The starting design was an 82-residue helical minibinder, modelled against a hypothetical protein from Eracentumvirus, whose sequence here may cover only one domain.

Target sequence: MKHIATQHIINQYPVSLYLCEPIATCHDEEVYEHGKYYVTCGGEGHYFMKEFEALDAFSTLVNHQQSQVYDMYQIYKLRHSDTLYAIKERKIYKWDVIARQWQRCKGKVRDIKKHCDLIN

Starting binder sequence: MTDEQIEAFVDQVVAIAAEEGAAAAHPVLNEAHFFSLEDQQRVRRALERRLEAGEHAEEIRLLLFLLGKIINNSIAQRRARR

Backbone model:
């Protein structure tokens, strides 16, 4: 099974997309045990034969988690930068562009509000 | 975002989609969840211009589908929070 993509959002299970390996080839057509694509979140998963179906399922799960982040966190963007912070109460998270996930970070909410714009 | 930032983002997403497929570009495209609705629409229009230019049409159509879901989610989320 080949990993294609993972999206990880604060305090949510990661959503992952995989390409499955065929179990056989019959008359030049690949045969799959469950499906060609696998979308999983939190130990539960679903198989799909078509790429579009898998992408639709993957994006639906991600959008749901993103909506929960916007419900629970204030999102700030540093001026003149792509730096993002997510704040709830006194907890501060910074978006790690390389890891593509939120990382807990130290700092003062006051300093972030002073130098950043609220975007949600 | 500036026009340059919009184009740089679109360049990055299209380059990954062209080389590795739209699915591989999807995590980068998902950063658009953090853009304003206006900037999300600017990204959409830039992708549409790339589609009209004719290169990587299948990949760009998938990117536009995925971005459309992001934009629709942003509209619904903003309405629910008002």
């Amino acid at each position: 099974m080949k990993h294609i993509a993972t999206q990880h959002i604060i305090n949510q299970y990661p959503v992952s997309l995989y390409l499955c390996e065929p179990i056989a080839t019959c008359h030049d057509e690949e045969v799959y045990e469950h499906g060609k694509y696998y979308v999983t979140c939190g130990g539960e998963g679903h198989y799909f034969m078509k790429e579009f179906e898998a992408l639709d399922a993957f994006s639906t799960l991600v959008n749901h988690q993103q909506s929960q982040v916007y419900d629970m966190y204030q999102i700030y963007k540093l001026r003149h930068s792509d730096t993002l912070y997510a704040i709830k109460e006194r907890k501060i998270y910074k978006w790690d562009v390389i890891a593509r996930q939120w990382q807990r970070c130290k700092g003062k909410v006051r300093d972030i509000k002073k130098h950043c714009d609220l975007i949600n | 975002m500036t026009d340059e930032q919009i184009e740089a983002f679109v360049d990055q997403v299209v380059a990954i989609a062209a080389e590795e497929g739209a699915a591989a570009a999807h995590p980068v495209l998902n950063e658009a969840h953090f853009f304003s609705l206006e900037d999300q629409q600017r990204v959409r229009r830039a992708l549409e211009r790339r589609l009209e230019a004719g290169e990587h049409a299948e990949e760009i159509r998938l990117l536009l589908f995925l971005l459309g879901k992001i934009i629709n989610n942003s509209i619904a989320q903003r309405r629910a929070r008002r």

All structures and outcomes below were computed, so they are plausible predictions that no experiment has checked.

The binder sat on the target through its second, fourth and fifth helices. From helix 2, H26 lay against the target's F58 and S59, and F34 against the target's L84, W95 and W102. From helix 4, L62 and F65 covered the target's F52, L55 and D56, with K69 and N73 making polar contacts farther along. Helix 5 reached the target's S67, Y70 and C-terminal N120. Each candidate carried mutations in the binder and was compared with the running best, initially this design.

The first candidate, H26N/K69A, was less likely to bind, by the model, which could no longer place it reliably. Binder K69 had formed a salt bridge with the target's D56 and hydrogen bonds with T60 and N63, and alanine has no side chain for such bonding. The ring at binder position 26 was also gone, so neither mutation could be blamed alone.

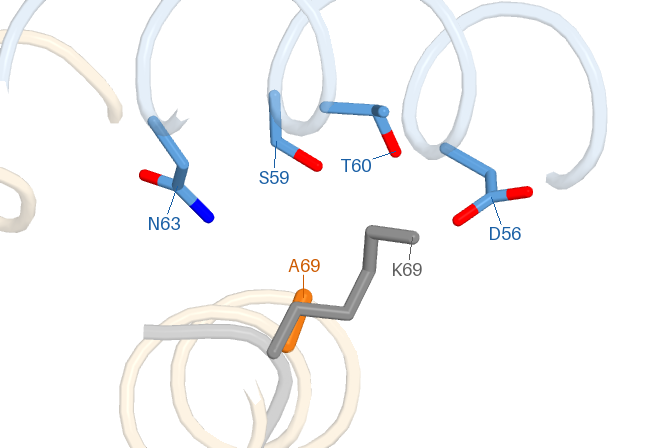
K69A beside target D56, S59, T60 and N63, with the old side chain gray, the new one orange and target residues blue. These views use one predicted model apiece and draw its polar contacts as dashes; the text follows the consensus of the predictions, so the two can differ.

A23S/F34I was predicted to be damaging and also left the binding position uncertain. Binder A23 had rested on the target's L55, and F34 on its L84, W95 and W102. Serine adds polarity beside a leucine, and isoleucine lacks a broad aromatic face, so either could have been responsible.

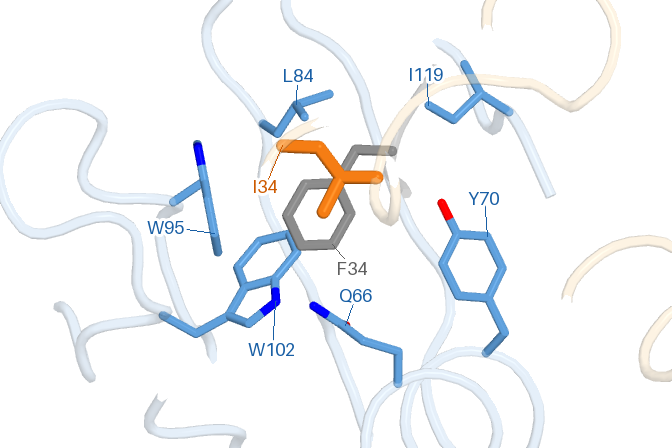
F34I with target L84, W95 and W102 among the surrounding residues.

With N30Q, the predicted chance of binding was about unchanged. The asparagine had hydrogen-bonded to the target's Q7, whereas the longer glutamine leaned on the target's V62. One contact may have offset the other, and the starting design stayed in place.

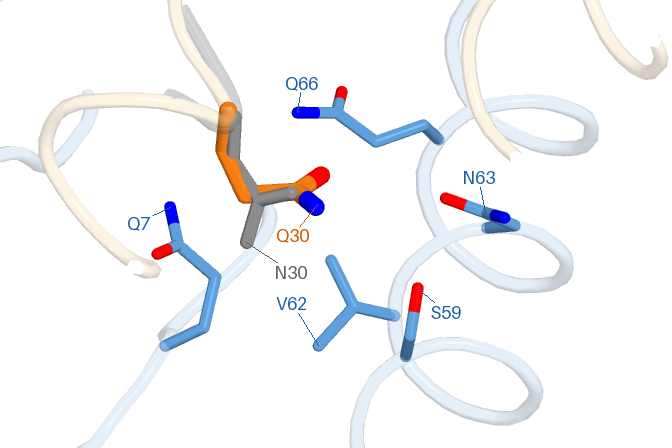
N30Q near target Q7, V62 and Q66.

A24I made binding less likely, by the model, and no dependable pose emerged. The alanine had only grazed the target's I4. A bulky, branched side chain may not have fitted there, although without a pose that remained a guess.

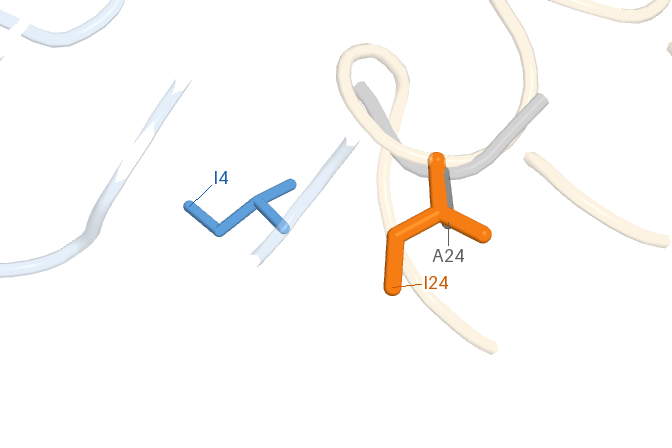
A24I next to target I4.

The pair Q12E/I75P was predicted to be advantageous and became the running best. Binder Q12 had hardly reached the target's R100, but glutamate formed a salt bridge with it. Binder I75 had made no lasting contact, whereas the proline ring settled against the target's Y70 and N120. Elsewhere, binder H26 gained packing on the target's V62, while binder N30 and H33 lost hydrogen bonds. Both mutations added plausible contacts, and their contributions could not be separated.

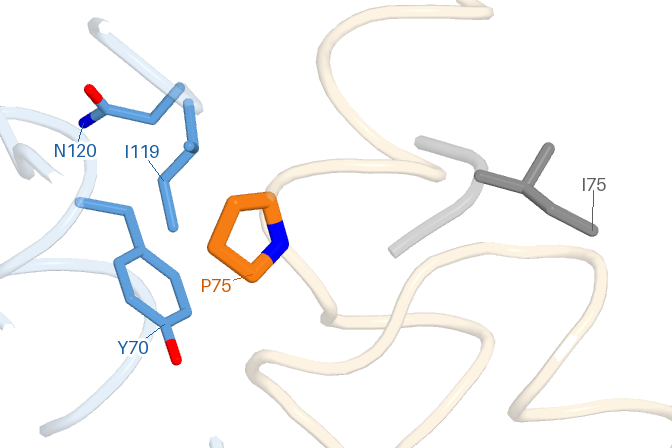
I75P with target Y70, I119 and N120, the old binder overlaid on the new pose.

E31Q was less likely to bind, by the model. Binder E31 had also paired with the target's R100, and the neutral glutamine lay against the target's W95 instead. The salt bridge from binder E12 disappeared too. New contacts from binder A24 and P27 to R100 apparently did not make up for the lost charge pairing.

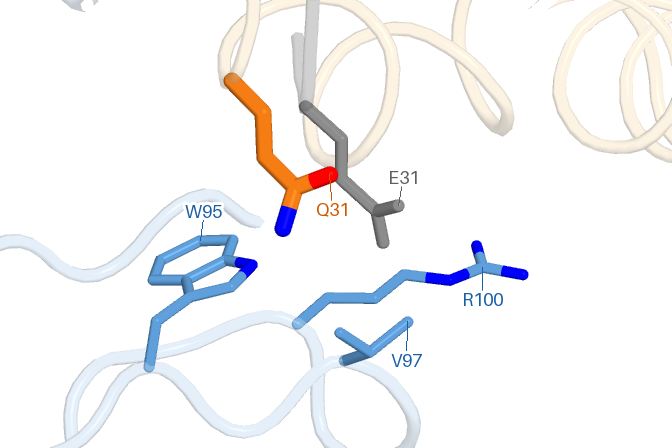
E31Q beside target W95, V97 and R100.

The model predicted R79H to be damaging. The arginine had hydrogen-bonded to the backbone of the target's N120, while histidine kept no consistent contact. Its shorter side chain probably could not reach the end of the target chain.

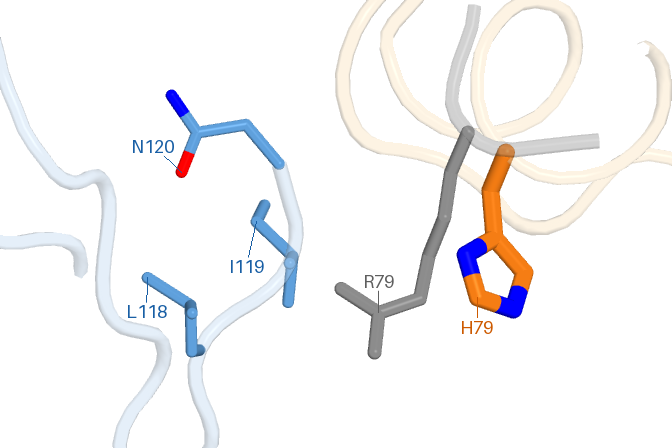
R79H near target L118, I119 and N120.

For F34H, the prediction was a lower likelihood of binding. In the running best, the phenylalanine had nestled among the target's Y70, L84, W102 and I119. Histidine kept some packing and added hydrogen bonds to the target's Q66 and Y70, but binder E31 lost its salt bridge to the target's R100. A smaller, polar ring probably suited this largely hydrophobic pocket less well, despite the extra bonds.

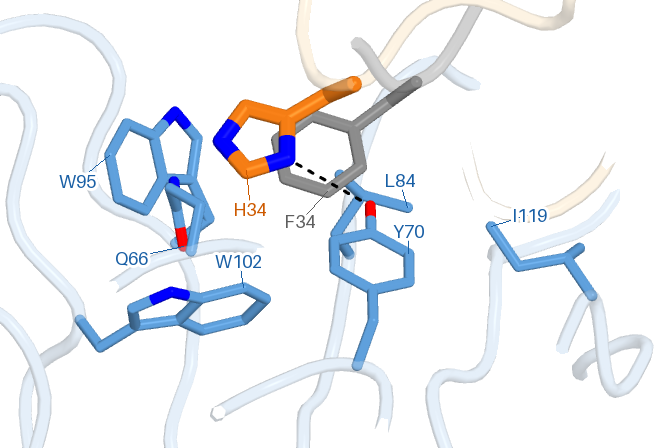
F34H among target Q66, Y70, L84, W95 and W102.

L62N was more likely to bind, by the model, and was carried forward in the running best. The leucine had touched the target's F52 and L55, and the asparagine touched only L55. The contacts did not explain why a polar residue with less packing was preferred.

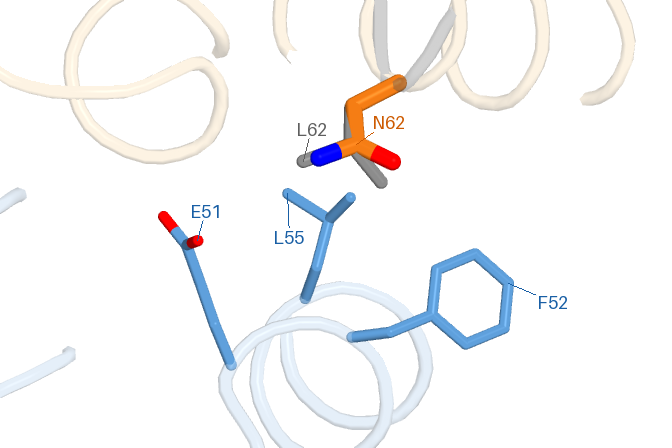
L62N beside target E51, F52 and L55.

R82Q was predicted to be tolerated, leaving the running best as it was. The binder's terminal arginine had merely brushed the target's N120, and glutamine made no regular contact, so there was probably little to lose.

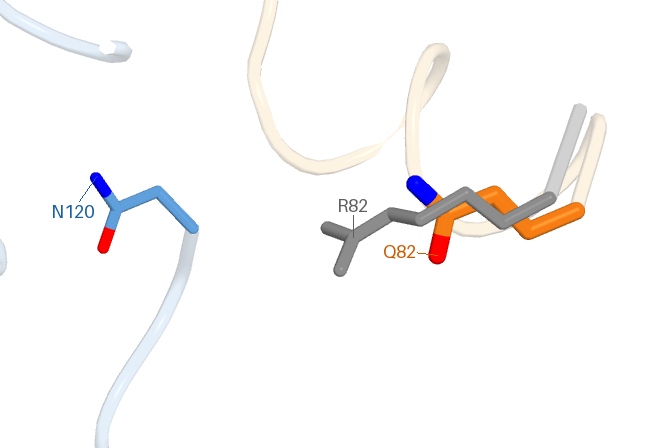
R82Q with target N120.

E31D left the modelled likelihood of binding about level and was not kept. Aspartate preserved the salt bridge to the target's R100, while binder N30 and H33 regained hydrogen bonds and binder F34 and R78 lost packing on the target's Y70. Set beside E31Q, this suggested that charge mattered more than length.

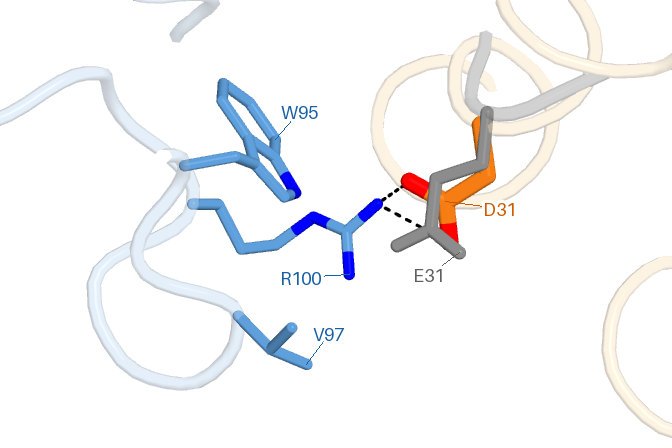
E31D near target W95, V97 and R100.

H26F was predicted to be advantageous, giving a new running best. The histidine had lain against the target's F58, S59 and V62, and phenylalanine kept these contacts while reaching the target's Q7. Binder N30 gained hydrogen bonds to the target's Q7 and Q66, although binder H33 and F34 each gave up some packing. A larger, nonpolar ring was probably a better match for the patch formed by F58 and V62.

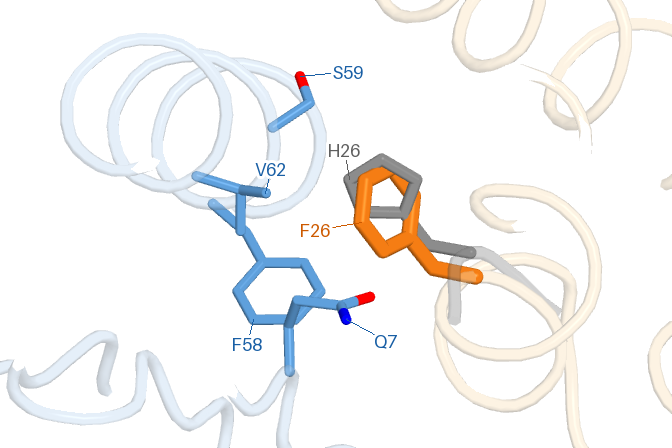
H26F against target Q7, F58, S59 and V62.

R78F lowered the predicted likelihood of binding. The arginine had packed on the target's Y70, hydrogen-bonded to its S67 and formed a salt bridge with its D71. Phenylalanine retained only the packing, and binder N73 also lost its bond to S67. This site seemed to call for a charged tip as well as a surface to lay against the tyrosine.

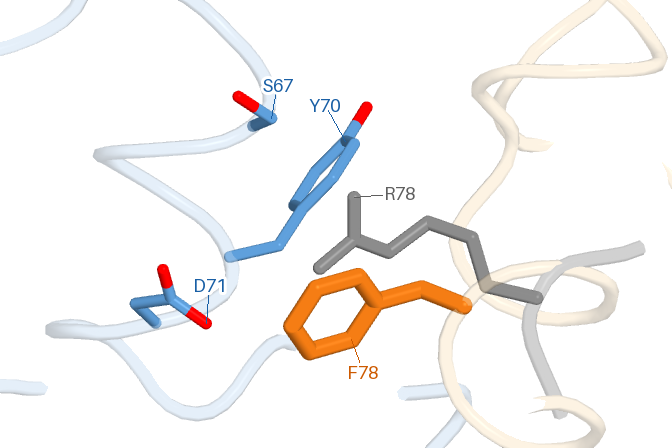
R78F beside target S67, Y70 and D71.

The charge reversal E31K was predicted to be damaging. A salt bridge to the target's R100 gave way to two positive charges close together, and binder R78 lost its pairing with the target's D71. Repulsion was a likely contributor, and all three substitutions at binder position 31 fitted a preference for an acid.

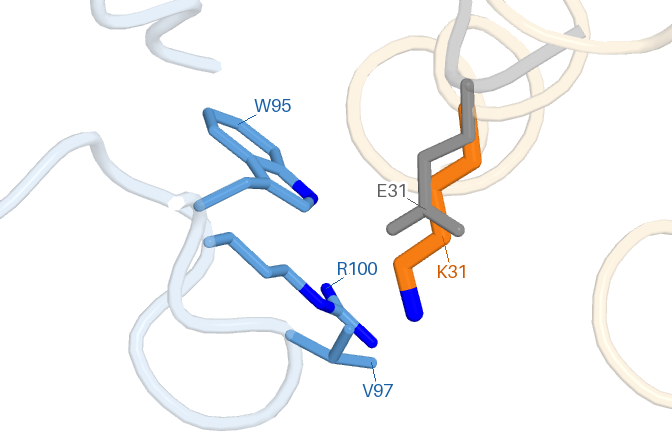
E31K with target W95, V97 and R100.

A23G was about as likely to bind as the running best, by the model, and was not adopted. Alanine and glycine both only skimmed the target's I4, A5, L17, L55 and F58. The methyl group appeared dispensable in this design, though that did not settle the effect of the earlier serine.

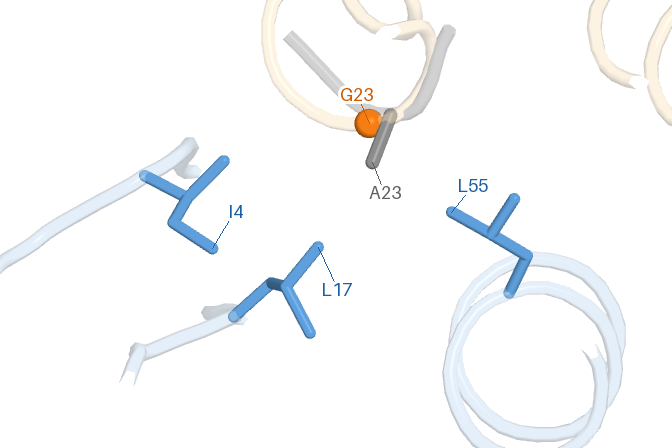
A23G near target I4, L17 and L55.

H33Q was more likely to bind, by the model, and took over as the running best. The histidine had packed on the target's Y70 and hydrogen-bonded to it. Glutamine gave up the packing but bonded to both Y70 and the target's Q66, while binder E31 gained contact with the target's W95. A flexible amide, able to donate and accept hydrogen bonds, probably served these two polar neighbours better.

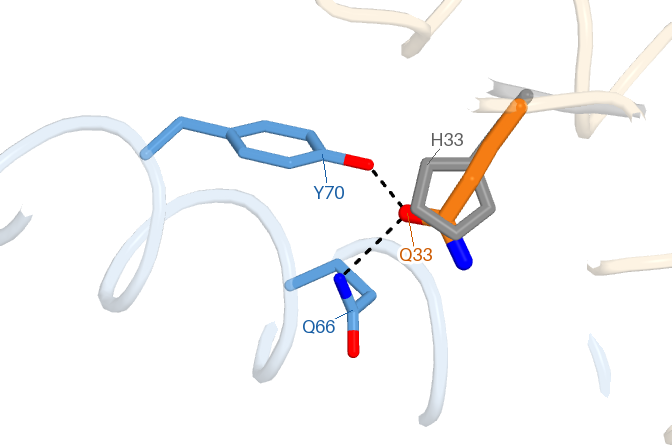
H33Q beside target Q66 and Y70.

The best design overall therefore carried Q12E/H26F/H33Q/L62N/I75P. By the model, it was far more likely to bind than the starting design, and its interface was predicted with confidence.

Final binder sequence: MTDEQIEAFVDEVVAIAAEEGAAAAFPVLNEAQFFSLEDQQRVRRALERRLEAGEHAEEIRNLLFLLGKIINNSPAQRRARR

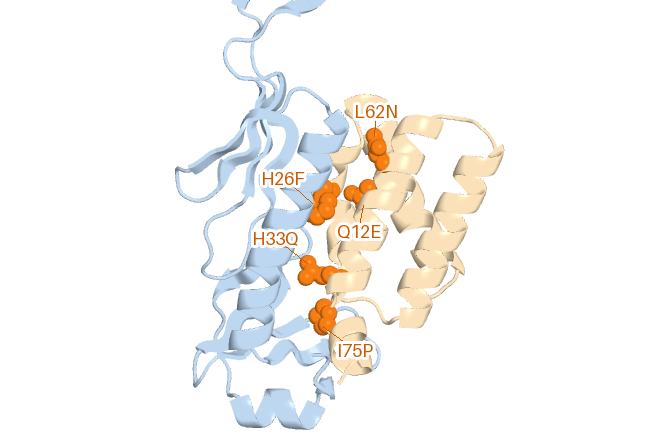
The whole final complex, with the target pale blue, the binder pale orange and side chains that differ from the start as orange spheres.

For this target, the predictions favored two nonpolar aromatic anchors on binder helix 2: F26 against the target's F58 and V62, and F34 against the target's I75, L84 and W102. They also favored complementary charges, with an acid at binder position 31 facing the target's R100 and arginine at binder position 78 spanning the target's S67, Y70 and D71. Glutamine was preferred at binder position 33, bonding to the target's Q66 and Y70, and asparagine at binder position 62, for reasons that stayed unclear.

Binder E12, near the target's R100, and P75, on the target's Y70 and N120, were supported only as a pair. Binder K69 held the target's D56 and T60 in the final model but was never tested alone, and binder F65 and N73 made interface contacts without being varied.

The predictions argued against a neutral or positive residue at binder position 31, a polar ring at 34, added bulk at 24, and giving up the arginines at 78 or 79. They left more freedom at binder positions 23, 30 and 82, where glycine at the first and glutamine at the other two made little difference.